# A minibinder against Bacillaceae riboflavin kinase

The binder covered a patch of Bacillaceae riboflavin kinase made up of one face of a helix, a short stretch of strand and neighboring loops. Much of this surface was hydrophobic, with polar and charged side chains mixed in.

Target sequence: MNPIITSIHGKVVSGKQIGRTIGFPTANLYILSELPKLNYGVYGVIVNWKKERIPGIMNIGIRPTFNDGSEVSYEVHLLDFNNNIYHEEISVDIYFLVRNERIFKDSLELVKQIHSDISYVKGKFLFMDHSSEKDKNHFVSM

Starting minibinder, 64 residues: DDDDDDDGSRYTVTLNLRSEAKKGGKTYSLDNTYPINAKNKKALKETIKLLIEFHLDELESQVQ

The predicted pose of the binder on its target:
């Protein structure tokens, strides 16, 4: 099983705001814990909400603030999940980097990339579960 | 009708996808809105195709 890189705790402050480029539903997080010291990019995560563990993709990126400042944004897309978690507090376990941030020319490039990211994350988490079952059945001497 | 792949135009489109599936007396629905910015008509069509596929996959996962 791959170790968690880090975990964060946050509140969902917007439940369906993806940029106007494409409409993947994401939750924007206001981080209540210490901020993670991670490079900007897309990460495979597990979201803990109530008693559910929900795989997801998290984008850590930059958005401008007032004046000349900038602010790190944390956006999570939950896989195969269609409940409204607006205003909910969630815990996010960050497992792996999928890719660094990327600038897209249009929605086609973005949608292609996100589709690939989802497939990668789903496969990676499925493999982690499958490997745990194989380890259970693996008895060769060490 | 516009045939070409890159006519130099930009398309800004809002795609609304709504679907229902019924199984075991239960109704499952999914309704998402996707803003699309495409450089040409060919890119727009391909983007819509990919989003429809994604929408259907997500609906299917709810139904199992």
């Amino acid at each position: 099983m791959n170790p968690i890189i880090t975990s964060i705790h946050g509140k969902v402050v917007s439940g369906k705001q993806i940029g106007r480029t494409i409409g993947f539903p994401t939750a924007n997080l206001y981080i209540l814990s210490e901020l993670p010291k991670l490079n900007y990019g897309v990460y495979g995560v597990i979201v803990n909400w109530k008693k559910e563990r929900i795989p997801g993709i998290m984008n850590i990126g930059i958005r401008p603030t007032f004046n000349d400042g900038s602010e790190v944004s944390y956006e999570v897309h939950l896989l195969d999940f269609n409940n409204n978690i607006y205003h909910e507090e969630i815990s996010v376990d960050i497992y792996f980097l999928v890719r660094n941030e990327r600038i897209f020319k249009d929605s086609l490039e973005l949608v292609k990339q996100i589709h690939s990211d989802i497939s990668y994350v789903k496969g990676k988490f499925l493999f982690m579960d499958h490997s745990s079952e194989k380890d259970k059945n693996h008895f060769v001497s060490m | 009708d516009d045939d070409d792949d890159d006519d130099g135009s930009r398309y800004t489109v809002t795609l609304n996808l709504r679907s229902e599936a019924k199984k075991g007396g239960k109704t499952y629905s999914l309704d998402n809105t996707y803003p699309i910015n495409a450089k040409n008509k060919k890119a727009l069509k391909e983007t819509i195709k990919l989003l429809i596929e994604f929408h259907l996959d997500e609906l299917e996962s709810q139904v199992q």

All structures and binding outcomes here were computed, and none was measured experimentally.

At the start, the binder's helix ran from target S107 and L108, past F24, to D80 and N82, while its second strand met target S107. In each round a script applied one or more swaps to the current lead, the best binder so far, and the variant was compared with that lead. Swaps carried forward only when the variant became the lead.

## The binder helix and its neighboring strand

Round 1 tried T47V, replacing a helix threonine that rested against target S107 and L108 and hydrogen-bonded to the L108 backbone. Predicted binding was reduced, and the variant could not be placed reliably. Valine has a similar shape but no hydroxyl, so the polar group may have mattered.

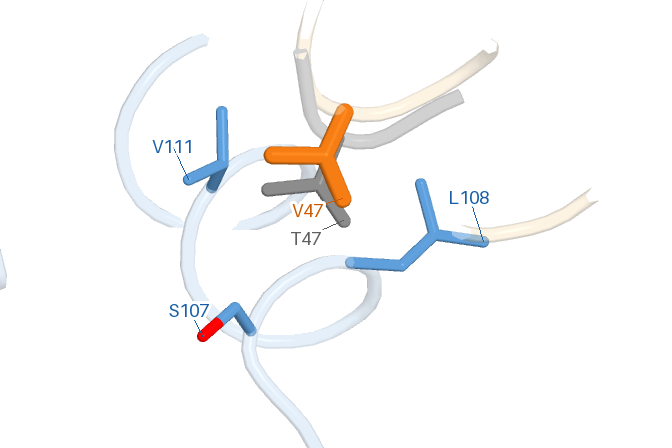
T47V, with the old side chain in gray, the new one in orange, and target S107, L108 and V111 in blue. Throughout, dashed lines are the polar contacts of just the one model drawn; the description keeps to bonds found in a majority of the models.

In round 2, Q62N shortened a glutamine that touched target N82 from the far end of the helix. Predicted binding was essentially unchanged, and the lead stayed. The shorter amide still reached target N82, although binder F54 lost contact with target I118.

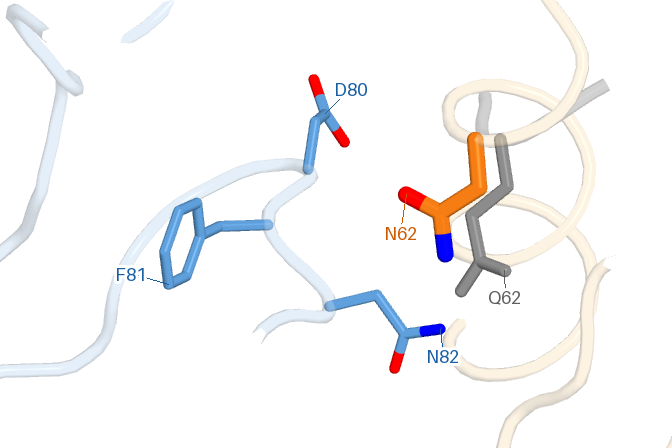
Q62N beside target D80, F81 and N82.

Round 3 combined Y34M, I36M and E46D. On the strand, Y34 had grazed target G23 and F24, and I36 target S107; on the helix, E46 had leaned on target L108. The variant scored below the lead and had no dependable placement, leaving the responsible swap unknown.

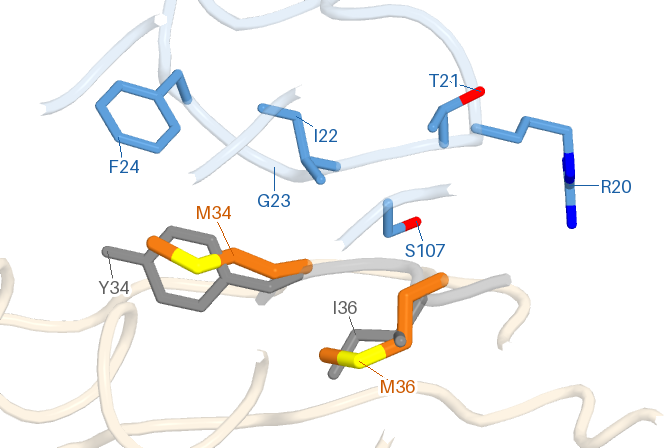
Y34M and I36M, overlaid on the earlier pose, near target G23, F24 and S107.

Round 4 brought A38E, T47S and F54H. A38 had skimmed target D106, T47 had met target S107 and L108, and F54 had lain against target F24 and I118. The set was predicted to weaken binding, and the binder's position became uncertain. A more polar ring may have suited this hydrophobic spot poorly, but F54H was not tested alone.

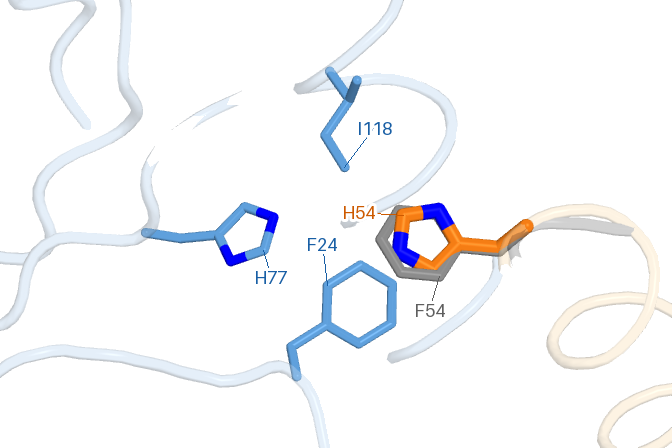
F54H, overlaid on the earlier pose, with target F24, H77 and I118.

## Around the target's F24 and D80 loops

Round 5 applied N32W, Y34F and F54I. N32 had only brushed target K16 and P25, as Y34 had target G23 and F24, while F54 sat against target F24 and I118. The variant was expected to be a stronger binder and became the current lead.

W32 now lay on target F24 and P25, F34 on target G23, F24 and V111, and both I54 and L50 on target H115. Binder Q62 shifted from target N82 to D80, and binder S61 lost its hydrogen bond to that aspartate. Burying the target's F24 loop under nonpolar rings plausibly helped, though the swaps shared the credit.

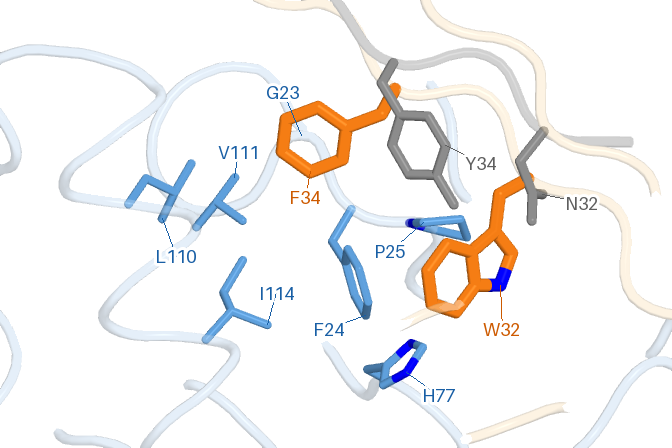
Y34F and N32W with target G23, F24, P25 and V111.

Round 6 introduced L30F, P35Y and E46D. L30 had lightly touched target F81 and N82, P35 had grazed target S107, and E46 had rested on target L108. Predicted binding was sharply reduced, with no reliable arrangement to explain why. Both variants containing E46D had lost ground, but each carried other swaps.

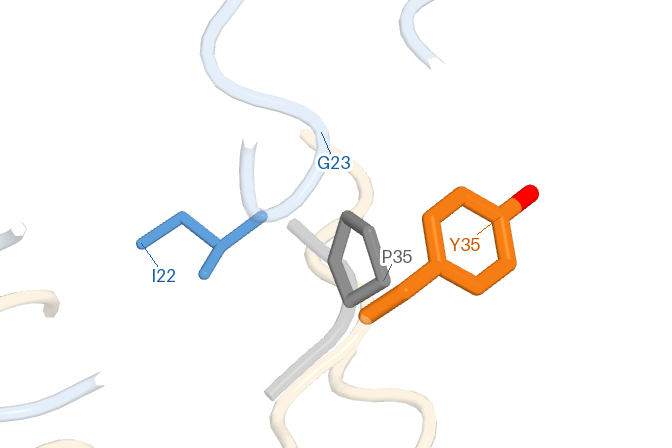
P35Y near target I22 and G23.

Round 7 made the single swap Q62I, where the glutamine contacted target D80. It was predicted to stabilize the complex and was kept. Isoleucine spanned target D80, F81 and N82, although binder L51 lost contact with target F24. A branched nonpolar side chain probably fitted this loop more snugly than a flexible amide.

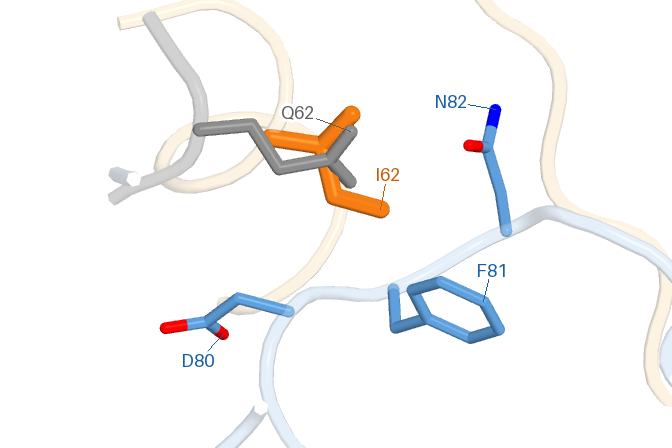
Q62I with target D80, F81 and N82.

## The start of the target helix

Round 8 grouped D3E, A43E and T47V. D3, in a loop, had no lasting target contact, A43 skimmed target L108, and T47 sat against target S107 and L108. The variant scored far below the lead. E3 stayed unengaged and V47 kept the threonine's neighbors, but E43 pressed against target D106, probably causing charge repulsion. Binder N37 also lost its backbone-to-backbone hydrogen bond with target S107.

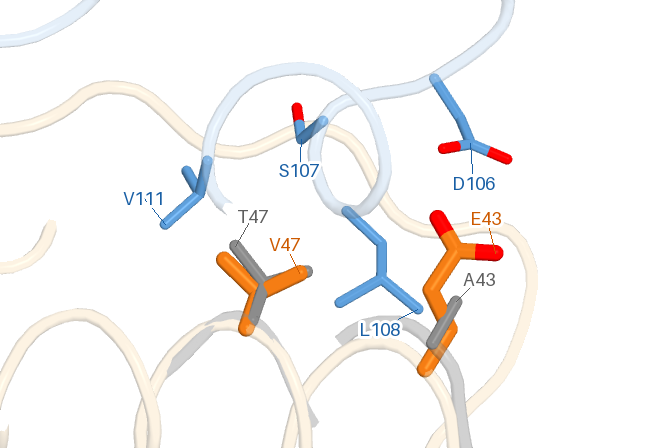
T47V and A43E beside target D106, S107 and L108.

Round 9 tested T47V alone at the same contact with target S107 and L108. It was predicted to weaken binding greatly, so round 8's loss need not have come from charge. V47 kept both contacts, while distant I62 let go of target F81 and N82. The hydroxyl again seemed important, but this lead lacked the original hydrogen bond to target L108, so the local contacts did not explain the drop.

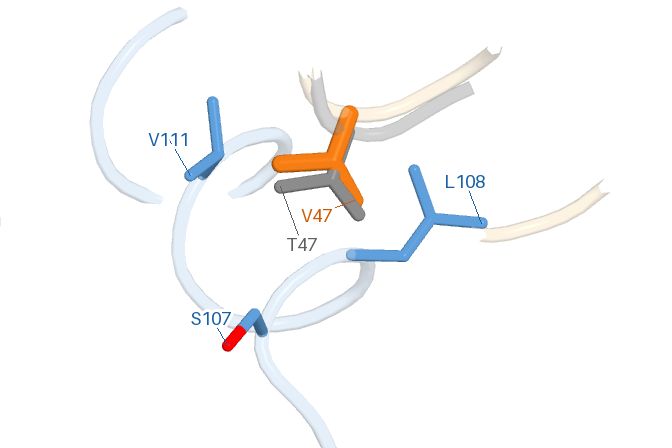
T47V with target S107, L108 and V111.

## The strand and the far end of the binder helix

In round 10 the swaps were W32Q, P35D and E58Q. W32 had covered target F24 and P25, P35 had brushed target G23 and S107, and E58 had sat near the like-charged target D80. Predicted binding was reduced. Q32 made no lasting contact, and D35 and Q58 made only glancing ones. Losing the tryptophan likely outweighed new hydrogen bonds from binder S61 to target D80 and K122, and a contact between binder L30 and target N82.

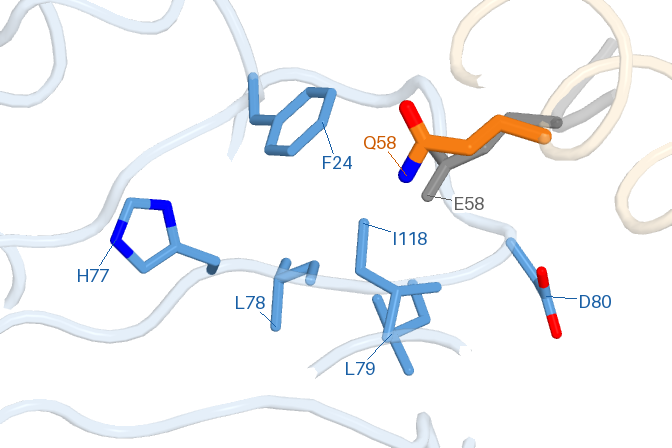
E58Q among target F24, L78, L79 and D80.

Round 11 tried N37P on a strand residue hydrogen-bonded to target S107, including backbone to backbone. The swap was predicted to destabilize the complex. Some hydrogen bonding remained, but the backbone pairing disappeared. Proline lacks an amide hydrogen and restricts the backbone, either of which could have disturbed the strand.

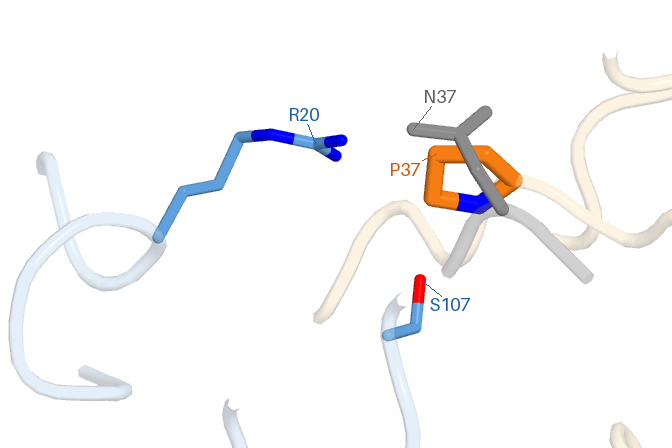
N37P near target R20 and S107.

Round 12 combined S29G, P35Q and E58L. S29 had made a backbone hydrogen bond with target N82, P35 had skimmed target G23 and S107, and E58 had neighbored target D80. The result was expected to be a much weaker binder. The new residues touched the target only faintly, and binder I62 lost target N82, although binder S61 bonded to target K122. Glycine may have loosened the strand; removing the charge at 58 again brought no net gain alongside other swaps.

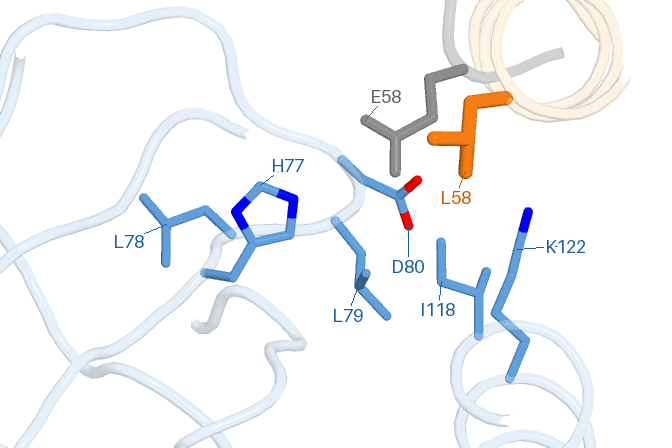
E58L with target L79, D80, I118 and K122.

In round 13, I62K replaced the isoleucine lying across target D80, F81 and N82. It scored below the lead. Lysine touched target D80 and hydrogen-bonded to the F81 backbone, while binder S61 traded packing against target D80 for a hydrogen bond. These polar links apparently did not make up for isoleucine's broader fit.

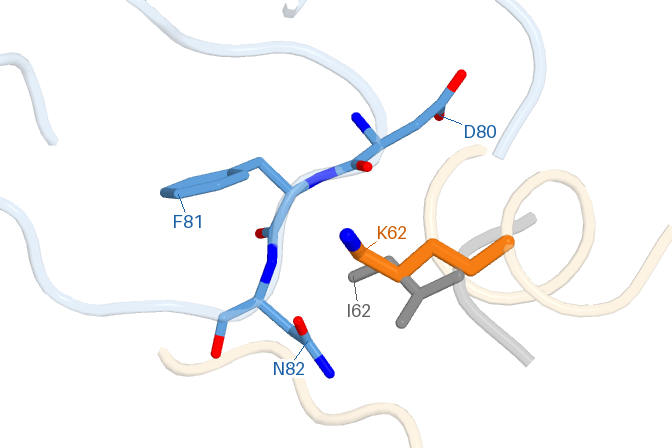
I62K beside target D80, F81 and N82.

Round 14 applied P35D, E53K and S61G. P35 had lightly met target G23 and S107, E53 had no stable target partner, and S61 had rested on target D80. Predicted binding was improved, and this became the current lead. D35 formed a backbone-to-backbone hydrogen bond with target I22, which binder F34 now also touched. K53 only grazed target H115, and G61 target D80. Closer strand pairing was a plausible cause, but P35D was never isolated and had not made this bond in round 10.

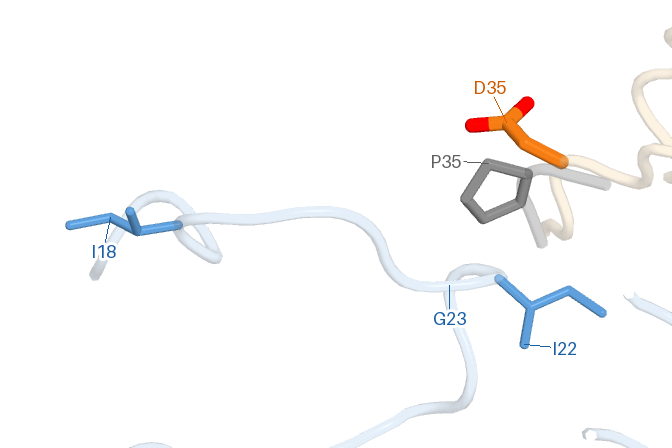
P35D with target I18, I22 and G23.

## The hydrophobic center and its edges

Round 15 brought S29L, I36Q and A43L. S29 had a backbone hydrogen bond with target N82, I36 brushed target I22 and S107, and A43 brushed target L108. The set was predicted to destabilize the complex severely. No trustworthy placement emerged, so the cause remained unclear.

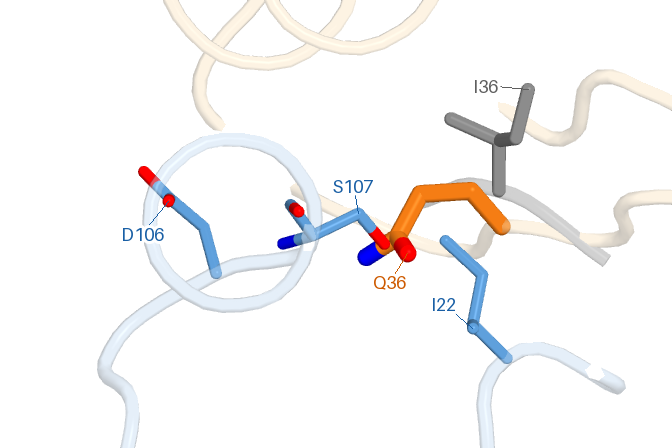
I36Q, overlaid on the earlier pose, near target I22, D106 and S107.

Round 16 tested W32L, replacing the ring over target F24 and P25. The variant was expected to be a weaker binder. Leucine reached the same residues, suggesting that tryptophan's broad aromatic face offered something a smaller hydrophobic group could not.

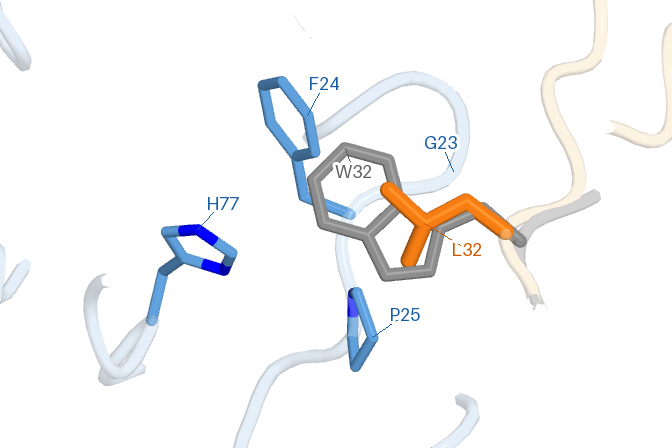
W32L against target F24 and P25.

In round 17, T47W changed the threonine next to target S107 and L108. Predicted binding was greatly reduced, and the binder could not be positioned with confidence. The bulky ring probably had no room against the target helix.

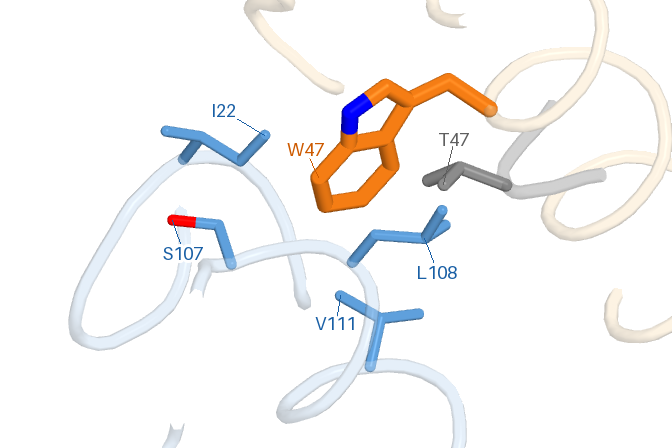
T47W with target I22, S107, L108 and V111.

Round 18 combined F34V, A43W and L51G. F34 had lain against target I22, G23 and F24, A43 had skimmed target L108, and L51 had met target V111. The variant scored far below the lead and lacked a reliable placement. Lost hydrophobic bulk, crowding at 43 or a helix loosened by glycine could each have contributed.

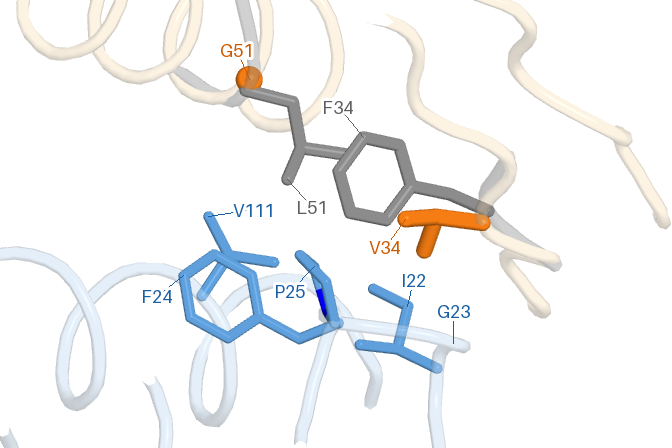
F34V and L51G, overlaid on the earlier pose, with target I22, G23, F24 and V111.

## The whole interface

The best design came from round 14 and was expected to be a much stronger binder than the start. It carried N32W, Y34F, P35D, E53K, F54I, S61G and Q62I, and its interface was predicted with confidence.

Final sequence: DDDDDDDGSRYTVTLNLRSEAKKGGKTYSLDWTFDINAKNKKALKETIKLLIKIHLDELEGIVQ

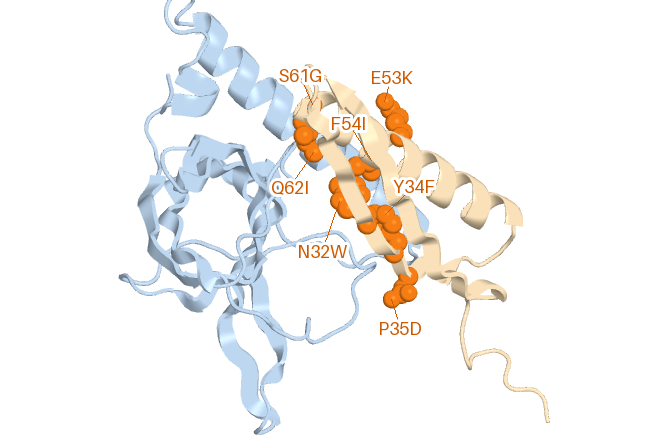
The final complex, with the target in pale blue, the binder in pale orange, and side chains that differ from the start as orange spheres.

On the binder strand, the predictions favored tryptophan at 32 and phenylalanine at 34 over the target loop from I22 to P25. Backbone hydrogen bonds tied binder 29, 35 and 37 to target N82, I22 and S107, respectively.

On the binder helix, they favored a small, hydroxyl-bearing threonine at 47 beside target S107 and L108, and nonpolar isoleucine at 62 across target D80 to N82. Between these, hydrophobic binder L50, L51 and I54 covered target V111, K112, H115 and F24. Binder E46 stayed against target L108, and binder E58 hydrogen-bonded to target H77 despite the nearby target D80.

Single swaps argued against valine or tryptophan at binder 47, leucine at 32, proline at 37 and lysine at 62. With less certainty, because the swaps came in groups, the predictions also disfavored enlarging binder A43, shortening E46, trimming F34 or L51, and replacing S29 or E58.